Q: What surface does this binder cover on its target, a YbaB/EbfC family nucleoid-associated protein from Micromonosporaceae?

A: The small helical binder lies across a largely nonpolar face formed by the target's long first helix, its last helix and nearby loops. Both the structures and the binding outcomes described here are computer predictions, not measurements.

Q: The target sequence is: MTGPKFDFEDIVKTALSYRDQMAAARSELERALITGRSEDGTVTVLCNGMGRVSAVKVDPRVFDERDRDKLQQAILEAIRAAGTNAGNLVGQRMGEVEVSLS

The starting binder, our first baseline, is: SVSKKQIKKILKIFIKILKEMLSIAEAQKGSGSGLSANLRIWIKDHTKFLKKPAKVVLEQYEDYDDDEIEELIEEMEELFEELKKLLQ

Predicted complex (target, then binder):
């Protein structure tokens, strides 16, 4: 901002542009497909970029093993992996939002 | 000149932006991983970016005696503080 006079119209224009960029970014994140997998690969969690879970997939061999503790650990691992991957995407995508004031 | 209606409009836009930033940060926090480094940078840079024009708008408020404007300013300031706390 330059000069002694306040330019309210520039502030409004910039704020509206930023709002629109944020809305577009959020829409893209809501449509994104993110997976998180357990280390043994038996559980996969699917979520969007906002972390909303849409599916859990379990390898059928889990039922043959009948190991509750192992399955519970795999579920936790898959959830944590999905959250980490979603958070990384959010940070990357939101970092692309233009922040300059003209 | 700037009217009360224009000031209310811009404050509501700032509040909506800040609420969406907070919502995104809270969604990641709820996923069990805490805030990623990229998201912390995003919060820091974008709240800093918004504070300067918000300060200009607040300076215009001194010319108005309006309960709704006071409520909007308070809500906006609370949202800035909530976002700042996430970086601590």
């Amino acid at each position: 901002m330059t000069g002694p006079k306040f330019d309210f119209e520039d502030i409004v224009k910039t704020a509206l542009s930023y709002r629109d960029q944020m809305a577009a970014a959020r829409s893209e994140l809501e449509r994104a497909l993110i997976t998180g997998r357990s280390e043994d690969g038996t559980v996969t969690v699917l979520c969007n970029g906002m972390g909303r879970v849409s599916a859990v997939k379990v390898d059928p061999r889990v039922f043959d093993e009948r190991d509750r503790d192992k399955l519970q650990q795999a579920i936790l691992e898959a959830i944590r992996a999905a959250g980490t991957n979603a958070g990384n995407l959010v940070g990357q995508r939101m970092g692309e939002v233009e922040v300059s004031l003209s | 000149s700037v009217s009360k209606k224009q000031i209310k409009k811009i404050l509501k836009i700032f509040i909506k932006i800040l609420k969406e930033m907070l919502s995104i940060a809270e969604a990641q926090k709820g996923s069990g991983s805490g805030l990623s480094a990229n998201l912390r940078i995003w919060i820091k840079d974008h709240t800093k970016f918004l504070k300067k024009p918000a300060k200009v708008v607040l300076e215009q408020y001194e010319d108005y005696d309006d309960d709704e404007i006071e409520e909007l300013i308070e809500e906006m300031e609370e949202l800035f503080e909530e976002l700042k706390k996430l970086l601590q």

The first candidate is F14S+S36T. Binder F14 rests on target A15, and S36, in a loop, grazes target G87 and N88. What happens?

A: Predicted binding is about the same, so the baseline stays. T36 settles against target G87, while S14 has no steady contact. Either both swaps matter little or they offset each other.

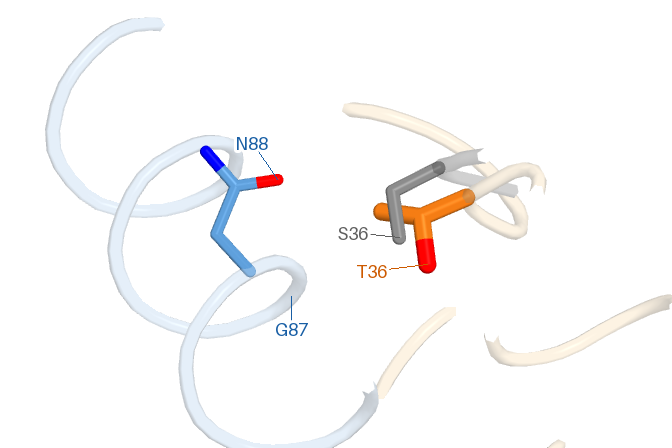
S36T near target G87 and N88, with the old side chain in gray, the new in orange and target residues in blue. Dashes in these pictures mark polar contacts in a single prediction; the description keeps to bonds found in a majority of the models.

Q: What about I13V+V56I? I13, in the binder's first helix, touches target A15 and L16; V56, in the second, touches target F6 and I11.

A: This pair outperforms in silico and becomes the baseline. Both positions keep their partners, and binder Q28 gains a hydrogen bond to the target's G49 backbone. Trimming one side chain and enlarging the other may seat the helices better.

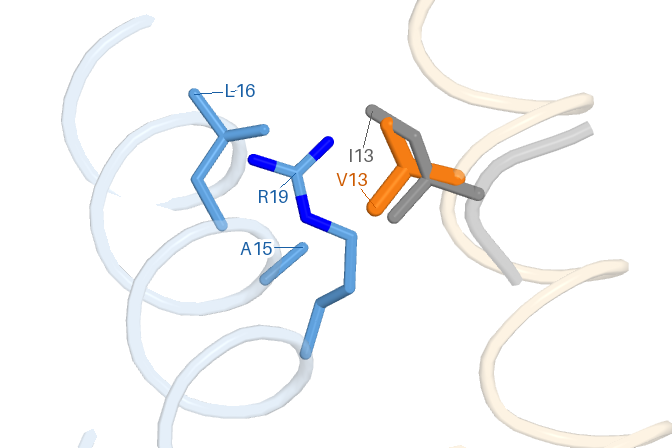
I13V beside target A15, L16 and R19.

Q: In the first helix, binder S23 hydrogen-bonds to target R26, and A27 brushes target M50. How does S23R+A27L fare?

A: It brings a large predicted loss and is dropped. No reliable bound arrangement emerges, so there are no new contacts to read. Arginine may repel target R26, or leucine may crowd M50.

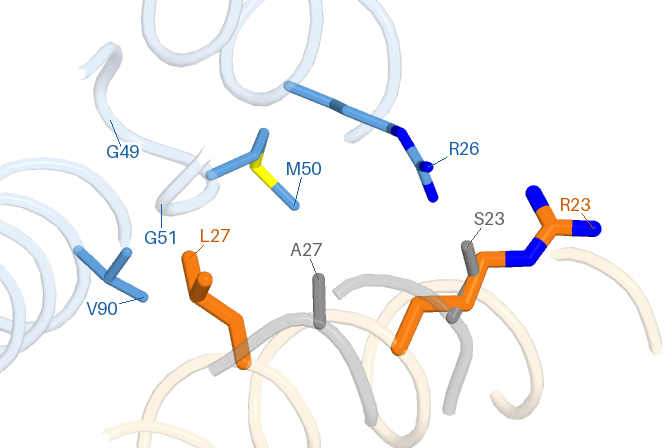
S23R and A27L near target R26, M50 and V90.

Q: And E20D+S23T? Binder E20 touches target M22 and forms a salt bridge with R26, the hydrogen-bond partner of S23.

A: The modelled interaction gets stronger, and both swaps are kept. D20 retains the salt bridge and M22 contact, and both new residues lie against target R26. Binder W42 also gains a hydrogen bond to the target's M94 backbone. A shorter acid may allow a closer fit, though neither swap is tested alone.

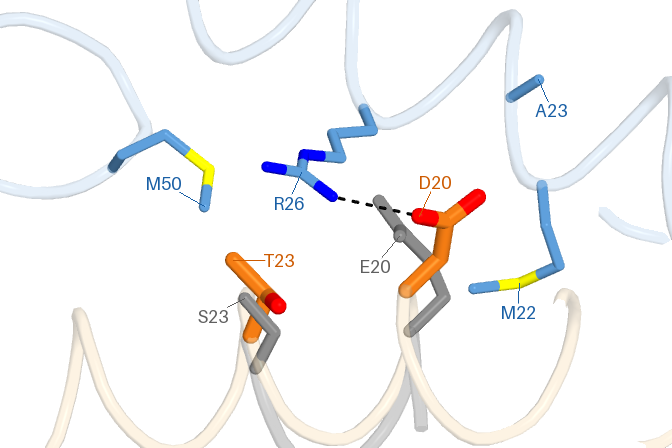
E20D and S23T with target M22, A23 and R26.

Q: Binder P53 sits within the second helix, against target I11. What does P53M do?

A: Predicted binding is stronger, and M53 joins the baseline. It keeps target I11 and also reaches T14, Y18 and L101. A long, flexible side chain probably fills space that proline leaves empty, and removing proline may steady the helix.

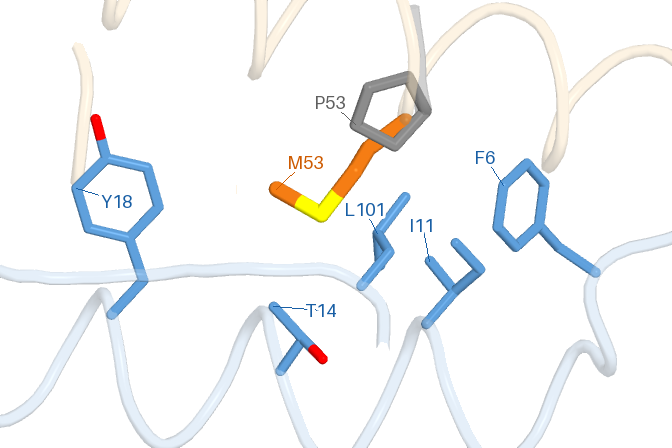
P53M among target I11, T14, Y18 and L101.

Q: Next is W42F. Binder W42 lies against target M22, M94 and V97 and hydrogen-bonds to the M94 backbone.

A: The prediction hardly moves, and W42 stays. Phenylalanine touches the same residues without the hydrogen bond, suggesting that the ring's nonpolar contact matters more.

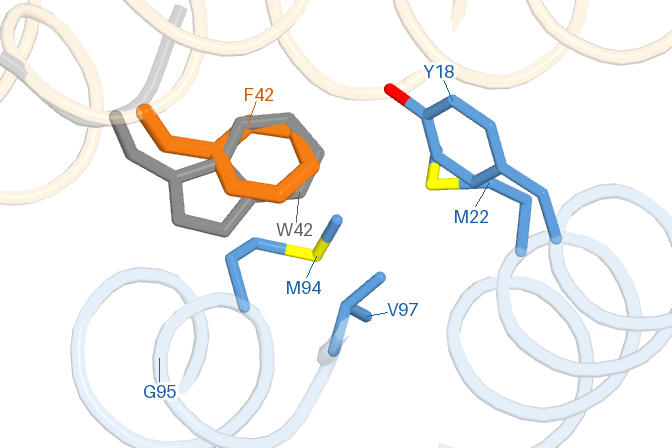
W42F beside target M22, M94 and V97.

Q: Binder T23 leans on target R26. What comes of T23A?

A: There is no clear predicted change, so T23 remains. Alanine still touches target R26, so the hydroxyl appears dispensable.

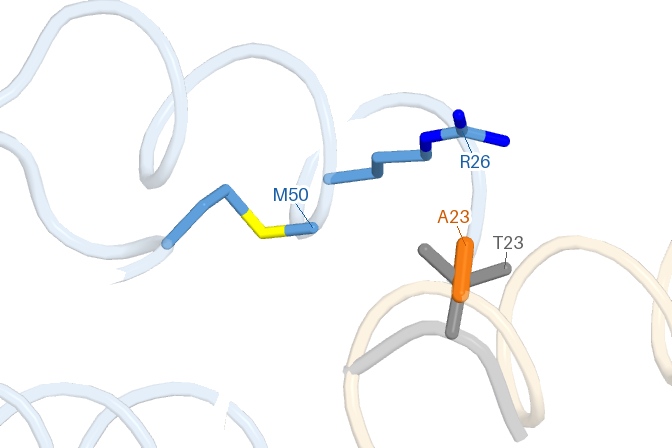
T23A near target R26 and M50.

Q: How about W42F+D66S? W42 has its contacts with target M22, M94 and V97, while binder loop residue D66 has no steady partner.

A: The candidate ties in silico and is not adopted. F42 again keeps the nonpolar contacts without the hydrogen bond, and S66 stays clear of the target. Binder L39 loses touch with target M94, at no evident cost.

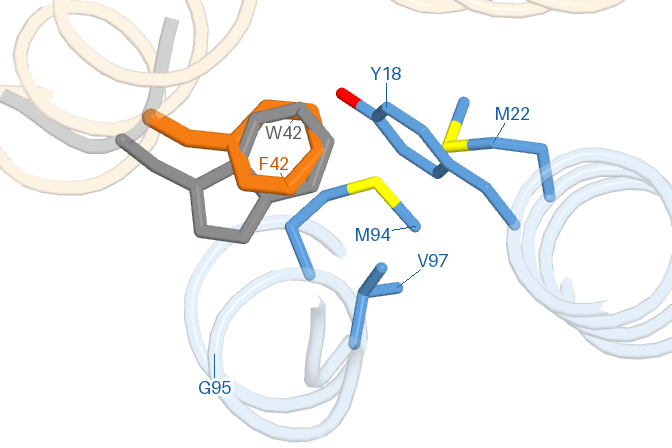
W42F with target Y18, M22, M94 and V97.

Q: N38A+L39F+F49L+Q60M alters the second helix. Binder N38 has no steady contact, L39 touches target V90 and M94, F49 spans target T14, Y18 and V99 through L101, and Q60 skims target K5. The result?

A: It is a predicted gain, and all four carry forward. A38 remains free, F39 keeps target V90 and M94, and L49 narrows to V99 and L101. M60 now meets target F6, D7 and F8. A greasier side chain beside those rings plausibly helps, but the credit cannot be divided.

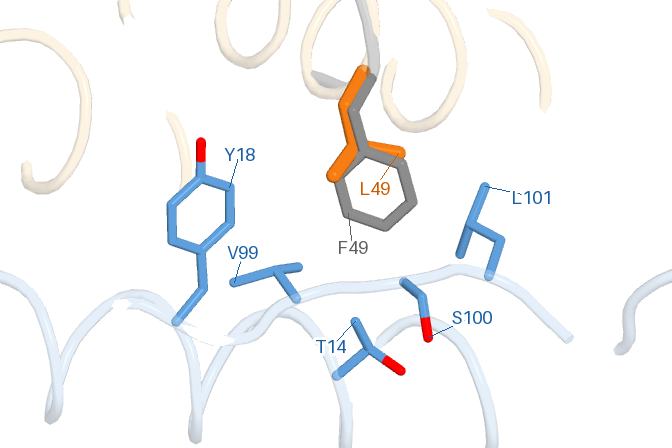
F49L near target T14, Y18, V99 and L101.

Q: Then comes Q6E+M21H+I24V+L50V. Binder Q6 touches target F8, and M21 grazes target Y18 and M22. I24 nestles among target R26, L29, M50 and M94, and binder L50 meets Y18.

A: This set underperforms in silico and is discarded. H21 hydrogen-bonds to target Y18 and touches M22, and V50 keeps Y18. However, E6, still on target F8, sits near the like-charged E9, and V24 loses target R26 and M50. Repulsion and looser packing may outweigh the new bond.

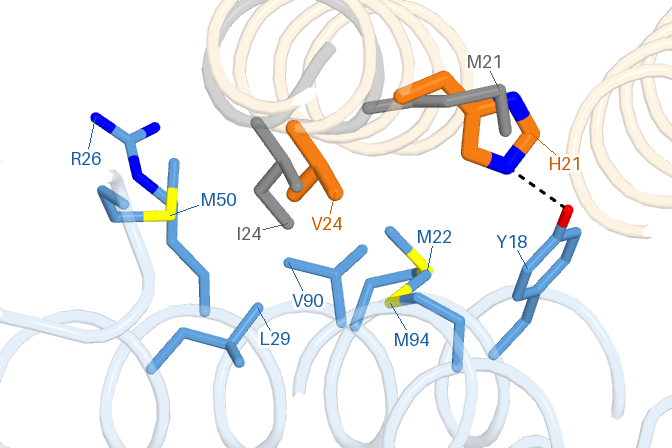
I24V and M21H with target Y18, M22, L29, M50 and M94.

Q: What of E26K+T47V? Neither binder E26, in the first helix, nor T47, in the second, steadily touches the target.

A: Predicted binding holds level, as does the baseline. The replacements make no steady contact either, which probably explains why even a charge reversal is tolerated.

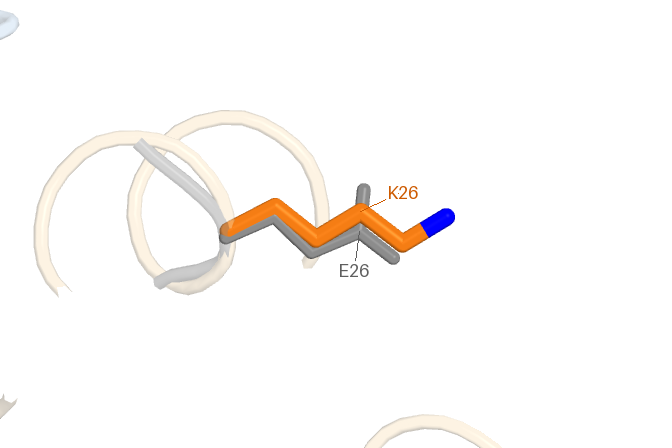
E26K on the binder, with no target residue near enough to draw.

Q: Binder S31, ending the first helix, lightly touches target G51 and G83. Loop residue S33 lies on G83 and hydrogen-bonds to its backbone. How does S31T+S33V do?

A: The pair strengthens the modelled interaction and enters the baseline. T31 rests on target G83, and V33 covers G83 and R80, giving up the hydrogen bond. Glycine leaves an open surface that branched side chains may cover better than serine.

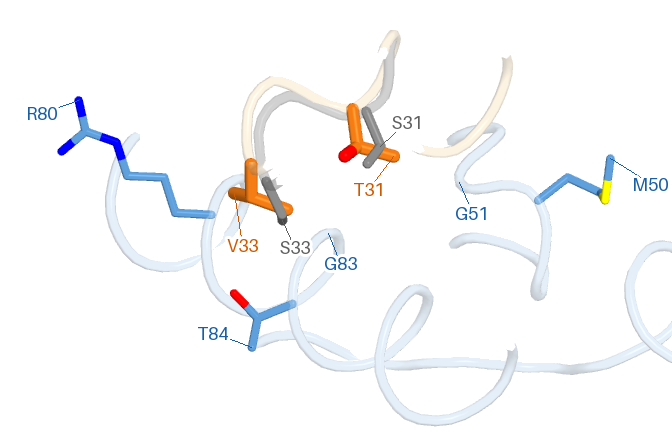
S33V and S31T around target R80, G83 and T84.

Q: Consider V2A+I24G+L50D+M53W. Binder V2 touches target F8, and I24 touches target R26, L29, M50, V90 and M94. Binder L50 sits on target Y18, and M53 on target T14, A15 and L101.

A: Predicted binding is far weaker, so none is kept. The model gives no dependable placement for the binder. Glycine could leave a cavity and loosen the helix, aspartate could bury a charge, and tryptophan could be too bulky, but no single cause is established.

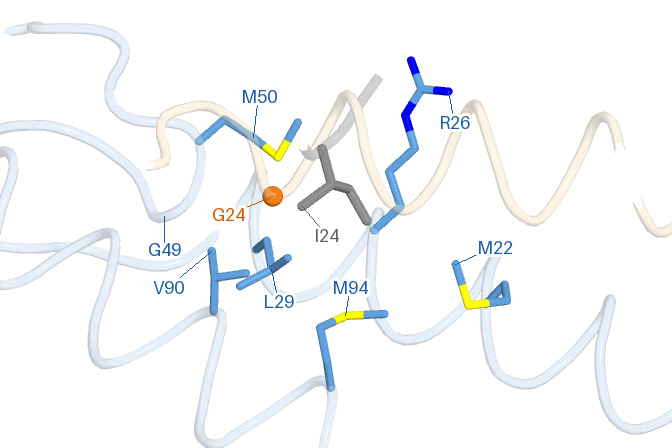
I24G overlaid on the baseline's pose, among target L29, M50, V90 and M94.

Q: And T23V+W42F? Binder T23 touches target R26, and W42 has its M22, M94 and V97 contacts and backbone hydrogen bond.

A: It is a draw in silico, leaving the baseline intact. V23 keeps target R26, and F42 keeps everything but the hydrogen bond. Position 23 seems to accept various small side chains, and 42 either ring.

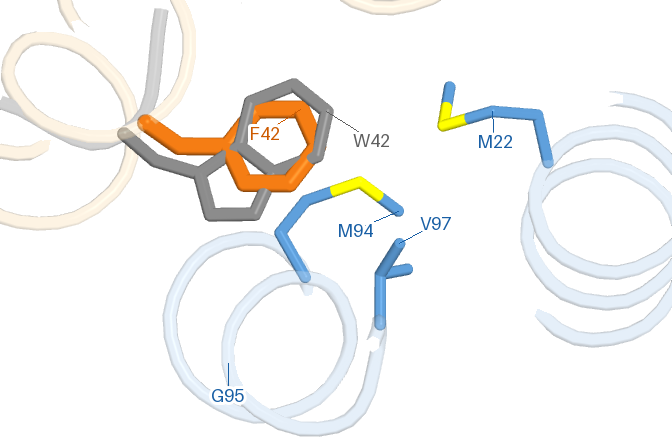
W42F against target M22, M94, G95 and V97.

Q: What follows from V13L+L49E+M53Y+I56T? Binder V13 touches target A15, L16 and R19, and L49 touches target V99 and L101. M53 meets target T14, A15 and L101, while I56 meets target F6 and I11.

A: The modelled interaction gets weaker, and the swaps are set aside. L13 and T56 keep the same partners, Y53 trades target A15 for V99, and E49 loses steady contact. Binder H46 also loses its hydrogen bond to target Y18. Putting charged or polar groups on nonpolar patches is a likely cost, though no swap is isolated.

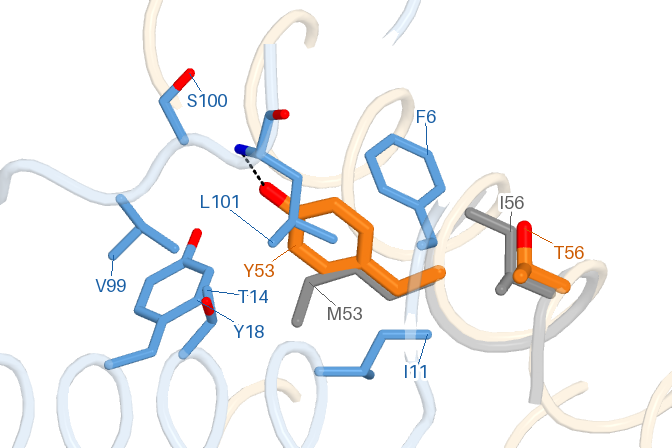
M53Y and I56T near target F6, I11, T14, V99 and L101.

Q: In I7L+A38D, binder I7 only brushes target F8, and A38 is equally marginal at target G91. What is the effect?

A: Neither a predicted gain nor a loss, so the baseline stands. L7 has no steady contact and D38 still just grazes target G91. Both appear too peripheral to matter much.

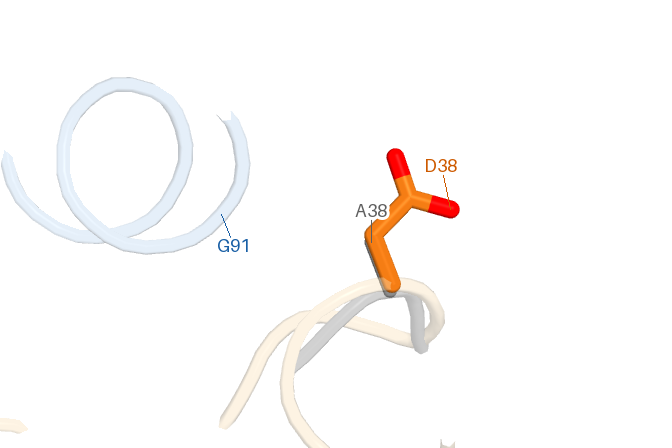
A38D beside target G91.

Q: Binder M60 lies against target P4, F6 and F8. What about M60F?

A: Predicted binding is essentially unchanged, and M60 is retained. F60 touches only target F8, which binder I7 now also meets. The contacts do not fully explain why losing target P4 and F6 costs nothing apparent.

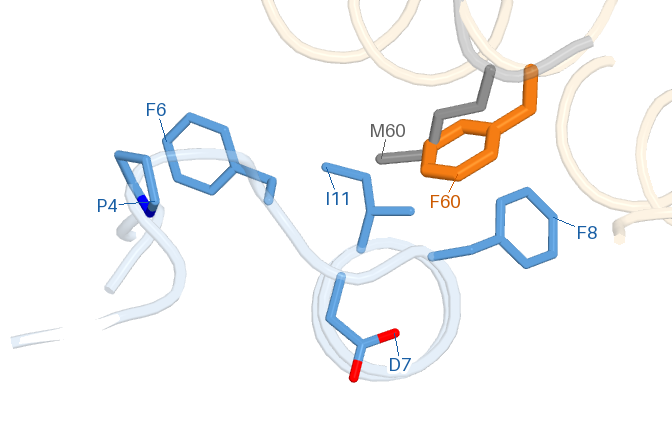
M60F near target P4, F6 and F8.

Q: Which design is best overall?

A: The baseline carrying I13V, E20D, S23T, S31T, S33V, N38A, L39F, F49L, P53M, V56I and Q60M. It far outperforms the start in silico, with a confidently modelled interface.

Its sequence is: SVSKKQIKKILKVFIKILKDMLTIAEAQKGTGVGLSAAFRIWIKDHTKLLKKMAKIVLEMYEDYDDDEIEELIEEMEELFEELKKLLQ

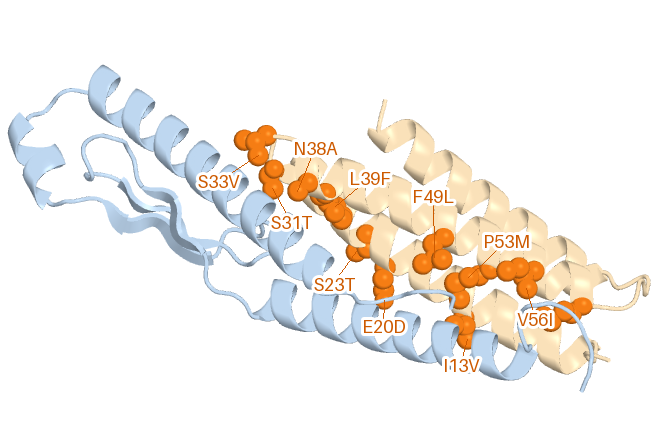
The final complex, with the target in pale blue, the binder in pale orange and the changed side chains as orange spheres.

Q: What does this target want from a binder?

A: The predictions favor broad nonpolar coverage. On the binder's first helix, I10, V13 and I17 follow the target's long helix, and I24 fills the patch around target L29, M50, V90 and M94. Target R26 suits a short acid at binder position 20 and a small residue at 23, while branched residues at 31 and 33 cover target G83.

On the second helix, the predictions favor aromatic rings at 39 and 42 against target M94, with H46 hydrogen-bonding to target Y18. Nonpolar residues at 49, 50, 53, 56 and 60 cover the stretch from target V99 and L101 to F6 and F8. Methionine in place of proline at 53 is the one predicted gain traceable to a single swap.

The cautions come from combined swaps and are less certain. They argue against like charges near target R26 or E9, bulk at binder 27, shrinking binder 24, acids at binder 49 or 50, and large rings at 53.